# Recognition of a bS18 acetyltransferase by a minibinder

The target is [ribosomal protein bS18]-alanine N-acetyltransferase from Comamonadaceae.

Target sequence: MSAVLKTLEAQFEPLTAARIDEVVAIEQIAYAHPWARHHFADSLAAGYQAQLLTAGENLLGYFVAMRGVDEVHLLNITVAPVHQGQGWARVMLDALTLWSRAQGAQWLWLEVRISNYRAQQIYERYGYRRVGQRKNYYPAVQGKREDAIVMSLKL

Starting binder: MNEKHPLYEYFQKNKEKKQEYFLIIKAYIEKNVSDPKEAEKKIEELQKYVASDDDEFFEELAKE

Folding the sequences together gives this model.
Amino acid sequence: MSAVLKTLEAQFEPLTAARIDEVVAIEQIAYAHPWARHHFADSLAAGYQAQLLTAGENLLGYFVAMRGVDEVHLLNITVAPVHQGQGWARVMLDALTLWSRAQGAQWLWLEVRISNYRAQQIYERYGYRRVGQRKNYYPAVQGKREDAIVMSLKL
Amino acid sequence: MNEKHPLYEYFQKNKEKKQEYFLIIKAYIEKNVSDPKEAEKKIEELQKYVASDDDEFFEELAKE
């Protein structure tokens, strides 16, 4: 049997409790205000759509989404920093979008920090539109808070 | 005369990468959409999208 890293085929697989520590390690290096371990555990307990994108032993990224009434809310989408710039965010966004349509959802929603201009650009280029702003939505330094931009995609 | 996005030529020259992209998402849909008729519809949508030279394949790689 050959383990062939050179012919890496990326695939989605469900996030399991056993894999949360891997995800937390990425989350901590990707964000100034990362999700804690319990946010991932609670997402699994709630039955949210939580997926890893992997290639062999490499964790390329992950996303967590919650289905509501006729809508889906993207709660977390992350490409591991060392794997960014290779189209993996687009793979995850396309997978989420098709899955959401198959669930009968009419809208995808997300929030993004007002200061996160890069993520806002990614979502806008993908087709999301800015639809609102939530003041003091996110934690920031020294107990301060930061606004979120609310964005949506019509399905 | 429309100028093609820089990545358009990359994907045209690398059909294998387009197919890999398709297979990743197809497998996800097959595993995660429980209604087989809906899964088949979304896979067909994806197949048409991948086959079309749609500019969405040629957008800049996303960074998060």

All structures here are computed, and each change in binding is a model's prediction, not a measurement.

## Helix 1 and the binder's loops and tail

The first variant, N32V in the binder's helix 1, is predicted to impair binding severely. N32 hydrogen-bonds to target Q51 and makes a backbone hydrogen bond with target W99. With valine, the binder can no longer be placed reliably, possibly because the amide's polar link helps hold it in register.

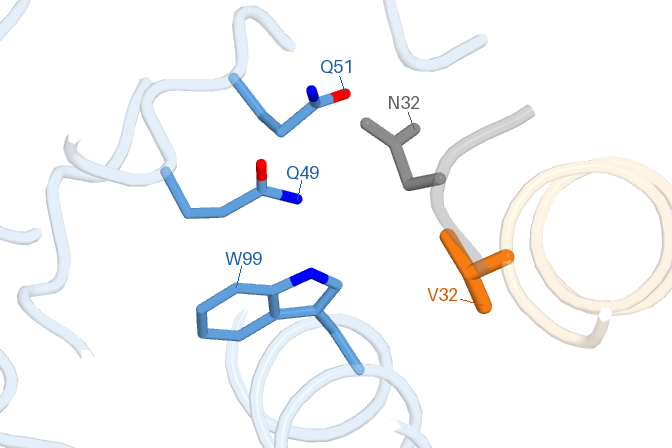
N32V near target Q49, Q51 and W99, with the old side chain gray, the new one orange and target residues blue. Throughout, dashed lines are the polar contacts of just the one model drawn; only those that persist from model to model count as bonds in the text.

With E64V at the binder's C-terminus, predicted binding is far weaker. The glutamate only grazes target Y31, I77 and Y123, and the variant has no dependable binding mode. Such faint contacts do not explain the loss.

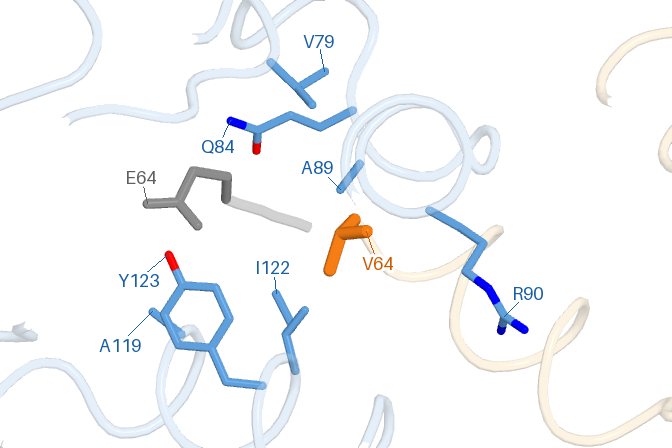
E64V laid onto the earlier pose, near target A89, R90, I122 and Y123.

Y21W, in helix 1, greatly reduces predicted binding. The tyrosine rests against target V91, whereas the tryptophan variant finds no convincing position. The larger indole may fit poorly against this target helix.

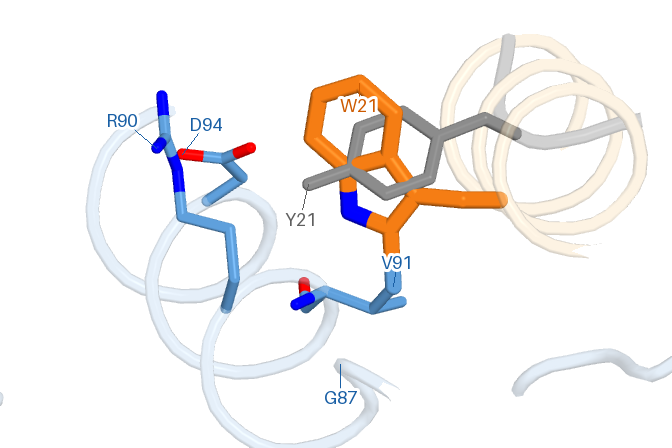
Y21W beside target G87, R90, V91 and D94.

Predicted binding also falls sharply with K63Q in helix 3. K63 has no consistent partner on the target, so contacts cannot explain why the modelled complex becomes uncertain. The starting interface may simply be fragile.

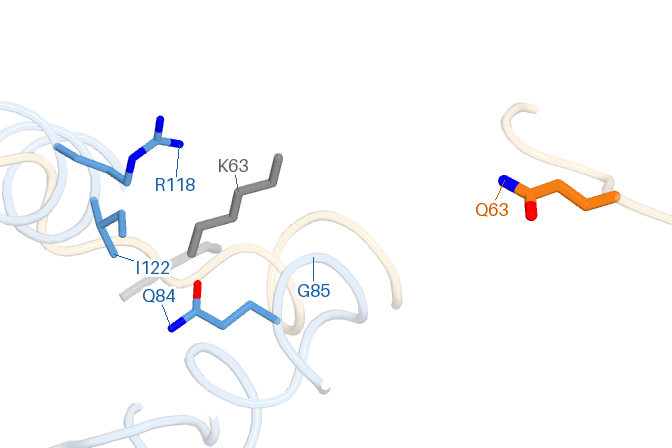
K63Q laid onto the earlier pose, near target Q84, G85, R118 and I122.

V33L, in the loop after helix 1, is predicted to impair binding strongly. Valine sits against target A102, but leucine leaves the binder without a reliable placement. Both are hydrophobic, which suggests that shape matters here. The starting design remains the incumbent, the best design so far.

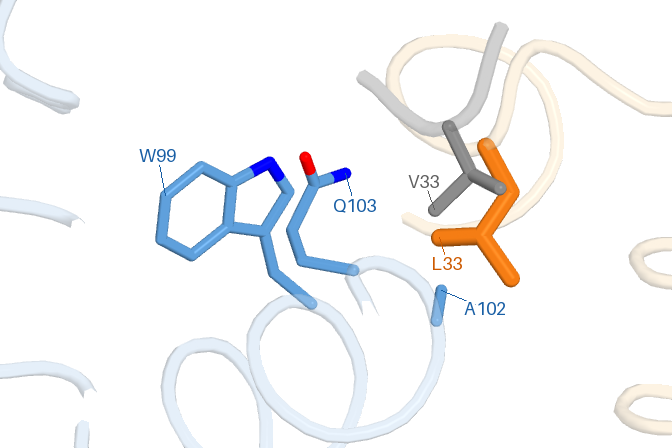
V33L beside target W99, A102 and Q103.

## Helix 2 and the edge of helix 1

Y49I, in helix 2, is predicted to improve binding. The tyrosine's hydrogen bond to target R90 disappears, and isoleucine merely brushes target D94. Elsewhere, binder F57 comes to lie against R90, while binder I29 loses target W99. Removing the ring may let the binder settle differently around the arginine. This variant becomes the incumbent.

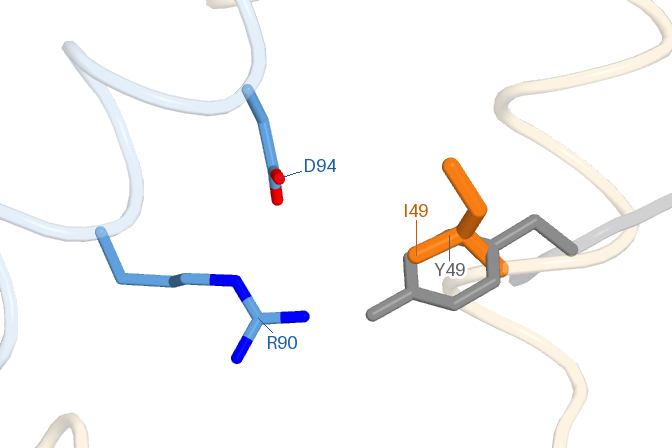
Y49I near target R90 and D94.

Predicted binding is stronger again with K42A, also in helix 2. Lysine lies across target L98, R101 and A102, while alanine makes only glancing contact with L98, and binder E20 gains target L8. A long, positive side chain beside R101 plausibly costs more in crowding or repulsion than its contacts return. The swap is carried forward.

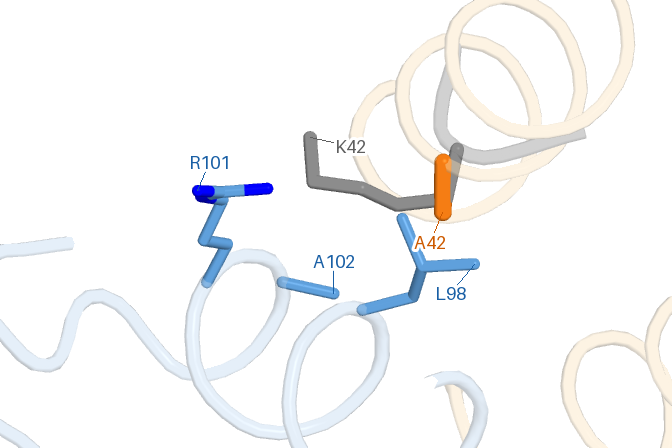
K42A facing target L98, R101 and A102.

E20I, in helix 1, leaves predicted binding essentially unchanged. Glutamate touches target T7 and L8, and isoleucine keeps only T7. This edge of the interface seems to gain nothing from a hydrophobic replacement, and the incumbent stands.

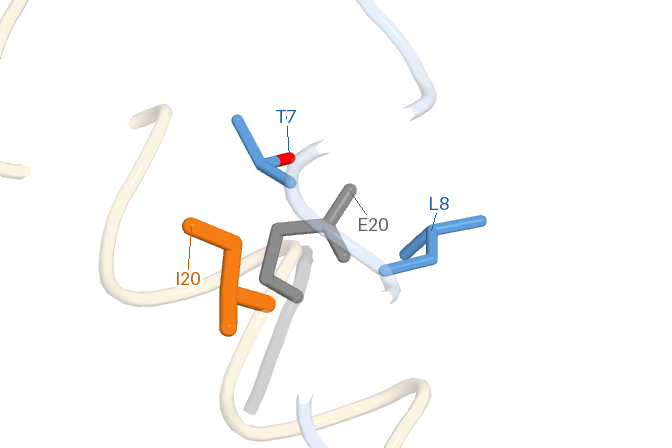
E20I beside target T7 and L8.

## The C-terminus and the surface of helix 1

With E64Y, predicted binding is improved. In the incumbent, the terminal glutamate just skims target Q84 and A89. Tyrosine nestles among target G87, A89, R90, L93, I122, R125 and Y126, and hydrogen-bonds to the backbone of Y126. The binder repositions, bringing its L61 against G87 and its K63 against R125, while its Y21 loses a packing contact with target D94.

A ring with a polar tip appears to bridge these target helices in a way that glutamate, or the short valine tried earlier, cannot. The new incumbent carries Y49I, K42A and E64Y.

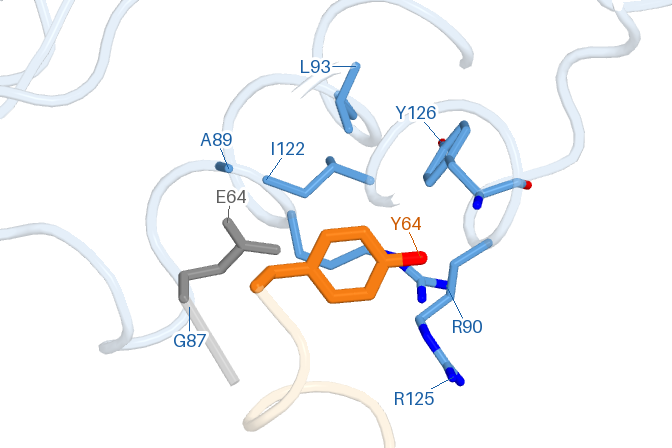
E64Y among target G87, A89, R90, L93, I122, R125 and Y126.

L23Y, in helix 1, makes no appreciable difference to predicted binding. Neither side chain engages the target consistently, so the added ring apparently finds nothing to grip. The swap is not kept.

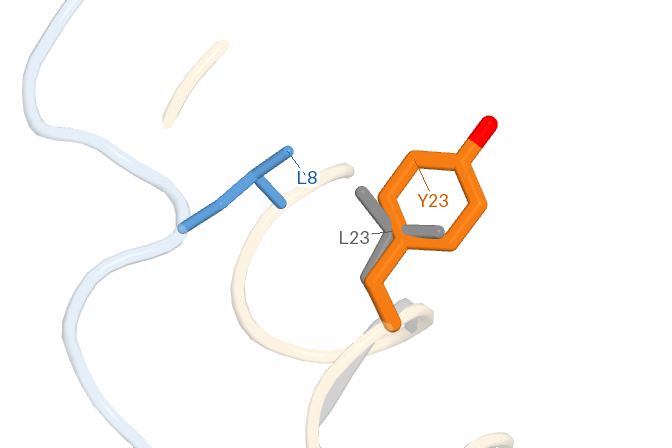
L23Y with target L8.

Predicted binding holds level with E16K, earlier in the same helix. Neither glutamate nor lysine has a lasting target contact, which probably explains why reversing the charge matters so little. The incumbent retains E16.

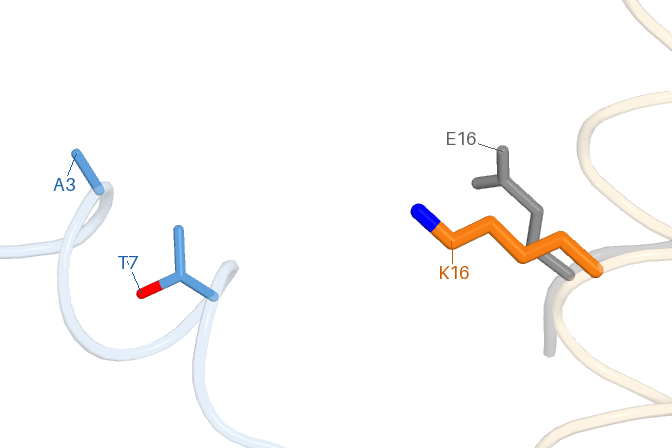
E16K with target A3 and T7.

## The target helix from D94 to A102

The loop swap V33M is predicted to impair binding. Methionine touches target W99 and A102, just as valine does in the incumbent. Binder E45 gains contact with target R101, but binder E60 loses its salt bridge to target R125. Together with the leucine result, this suggests that side chains reaching farther than valine disturb the binder's seating.

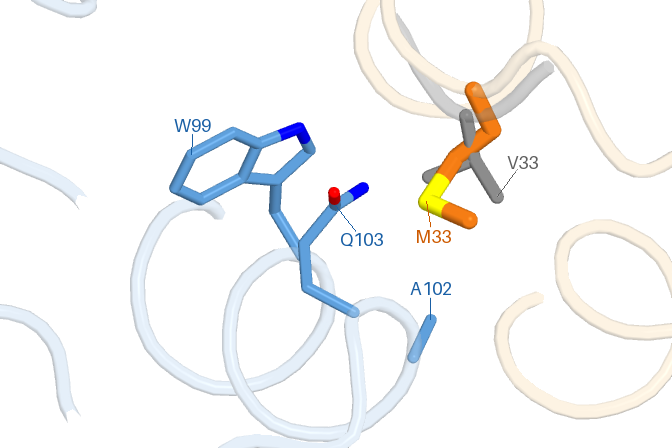
V33M beside target W99, A102 and Q103.

With E38Q in helix 2, predicted binding is unchanged, and the swap is set aside. Both residues lean on target A102, a contact that presumably depends on their similar shape and needs no charge.

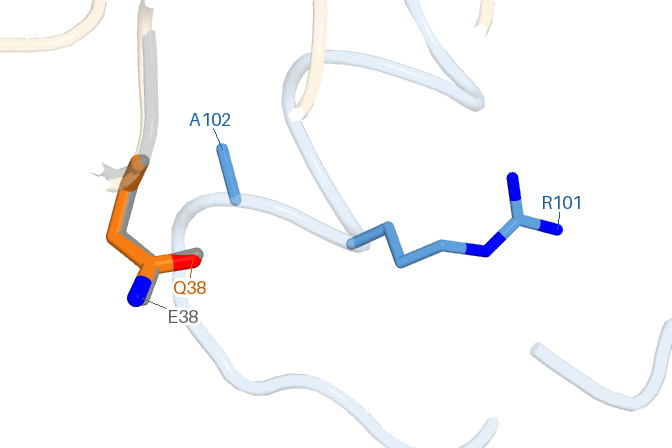
E38Q near target R101 and A102.

Predicted binding is weaker with L46Y, farther along helix 2. Tyrosine keeps leucine's contact with target L98 and also touches and hydrogen-bonds to target D94. However, the binder moves. Its I25 reaches D94, but its Y21 loses a hydrogen bond to that residue, its K63 leaves target R125, and its Y64 leaves target R90. The new hydrogen bond seems a poor trade for the contacts it displaces.

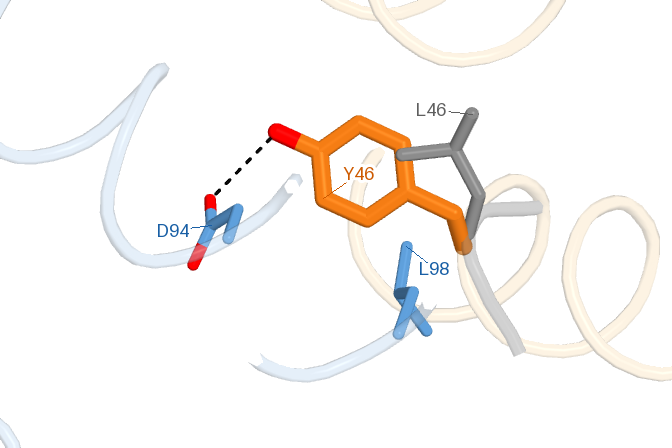
L46Y against target D94 and L98.

V33I, back in the loop, leaves predicted binding about the same. Isoleucine preserves the contacts with target W99 and A102, although binder I25 loses target A95 and binder I29 loses target L98. Like valine, and unlike leucine or methionine, it branches at the beta carbon, which may be the shape this site prefers. The incumbent keeps valine.

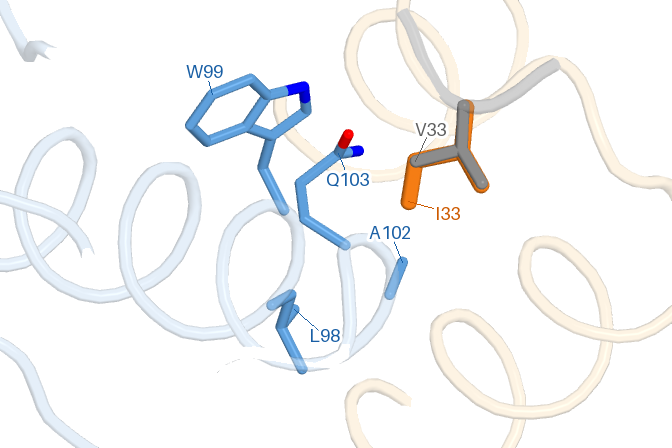
V33I among target L98, W99, A102 and Q103.

## Where the target's strands meet its helix

Y28N, in helix 1, reduces predicted binding drastically. Tyrosine fills a site formed by target F12, Q49, Q51, F63, A95 and W99, and hydrogen-bonds to Q49. Asparagine holds no stable contact, the binder is displaced, and its N32 loses the hydrogen bond to Q51. A small polar residue probably cannot cover this largely hydrophobic surface.

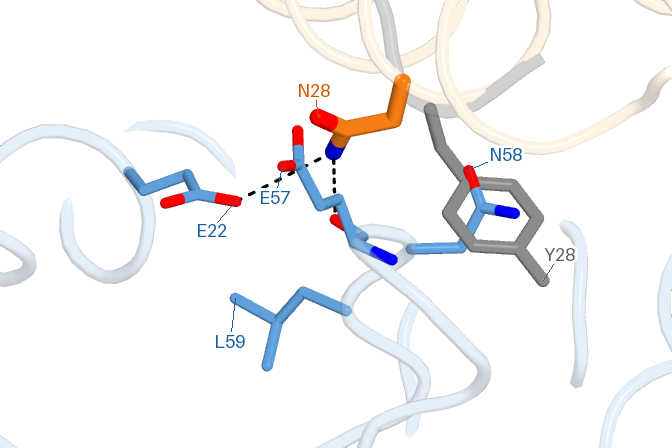
Y28N with the old binder laid onto the new pose, near target E22, E57, N58 and L59.

Predicted binding is roughly unchanged by Y28M. Methionine retains target F12, Q51 and W99 but gives up Q49, F63 and A95. Binder N32 picks up a hydrogen bond to Q49, and binder I29 meets W99 as binder V33 leaves it. Nonpolar bulk, perhaps helped by these adjustments, appears sufficient without a ring.

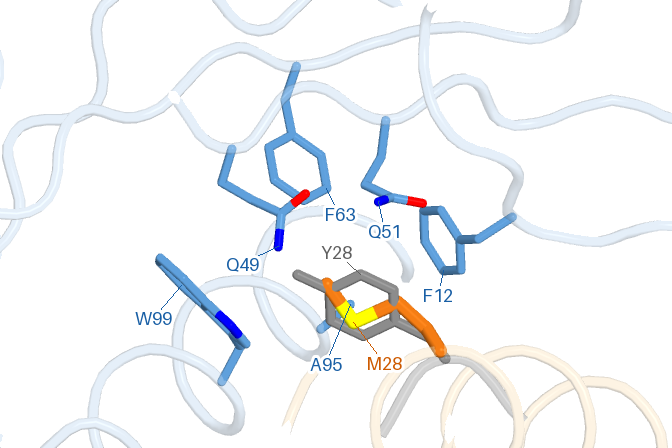
Y28M among target F12, Q49, Q51, F63, A95 and W99.

Y28F likewise has little effect on predicted binding. Phenylalanine keeps all of tyrosine's neighbors except target Q49, and binder N32 switches its hydrogen bond from target Q51 to Q49. The hydroxyl therefore looks dispensable, though Y28 stays in the incumbent.

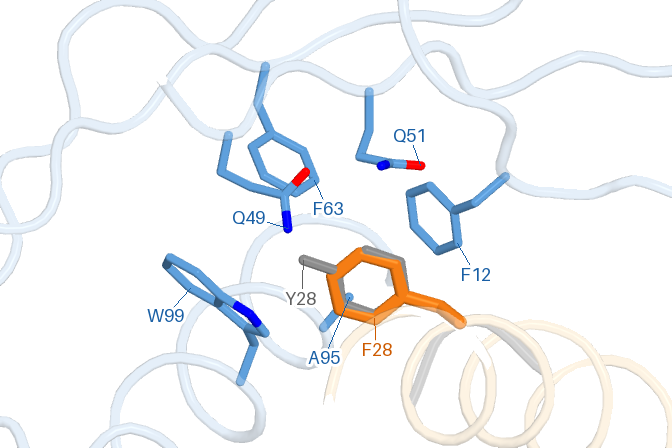
Y28F among target F12, Q49, Q51, F63, A95 and W99.

## Helix 2 opposite target L98

A42K, which restores the original lysine, is predicted to impair binding severely. Alanine only brushes target L98, yet with lysine the complex loses any well-defined arrangement. This agrees with K42A and again suggests that length or positive charge is unwelcome near target R101.

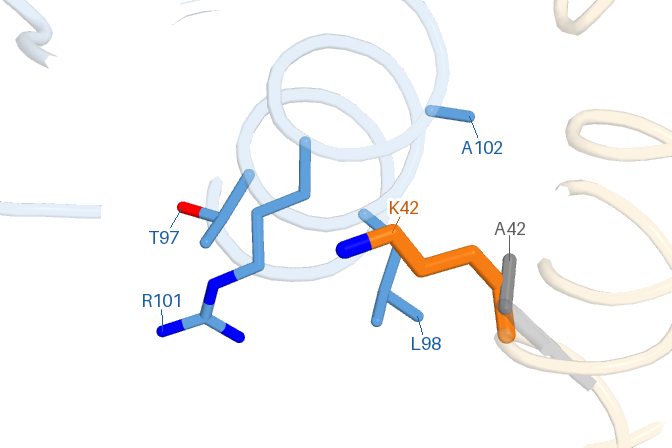
A42K laid onto the earlier pose, near target T97, L98, R101 and A102.

## The complete interface

The best design combines K42A, Y49I and E64Y. Its predicted binding is far stronger than that of the starting design, and its interface is modelled with confidence.

Final binder: MNEKHPLYEYFQKNKEKKQEYFLIIKAYIEKNVSDPKEAEKAIEELQKIVASDDDEFFEELAKY

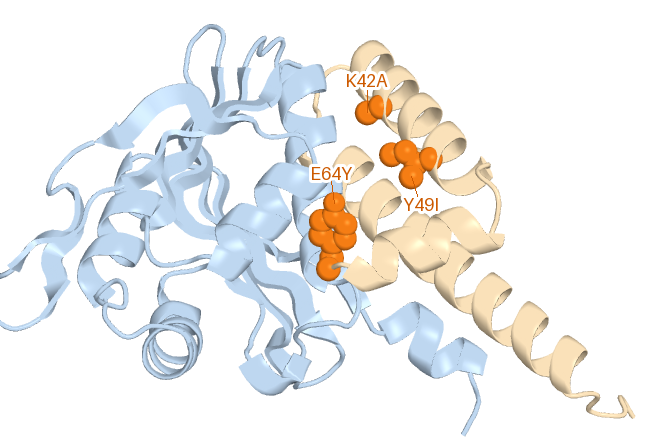
The final complex, with the target pale blue, the binder pale orange and side chains that differ from the start as orange spheres.

The predictions favor substantial nonpolar side chains at two binder positions. At 28, tyrosine, phenylalanine or methionine covers target F12 and W99, while asparagine is strongly disfavored. At 64, tyrosine adds a polar tip and reaches between the target helices bearing L93 and Y126.

Around these anchors, they favor binder Y21 over tryptophan beside target V91 and D94, a polar N32 near target Q51, and valine or isoleucine at 33 against target W99 and A102. Binder I24, I25, I29 and L61 add hydrophobic contact, and binder E45 and E60 pair with target arginines, although no swap tests these residues. Binder positions 16, 20, 23 and 38 tolerate the swaps tried.

Along helix 2, the predictions favor modest, nonpolar side chains: alanine at 42, leucine at 46 and isoleucine at 49. The choices to avoid are lysine at 42, leucine or methionine at 33, and tyrosine at 46 or 49, even though it offers a hydrogen bond.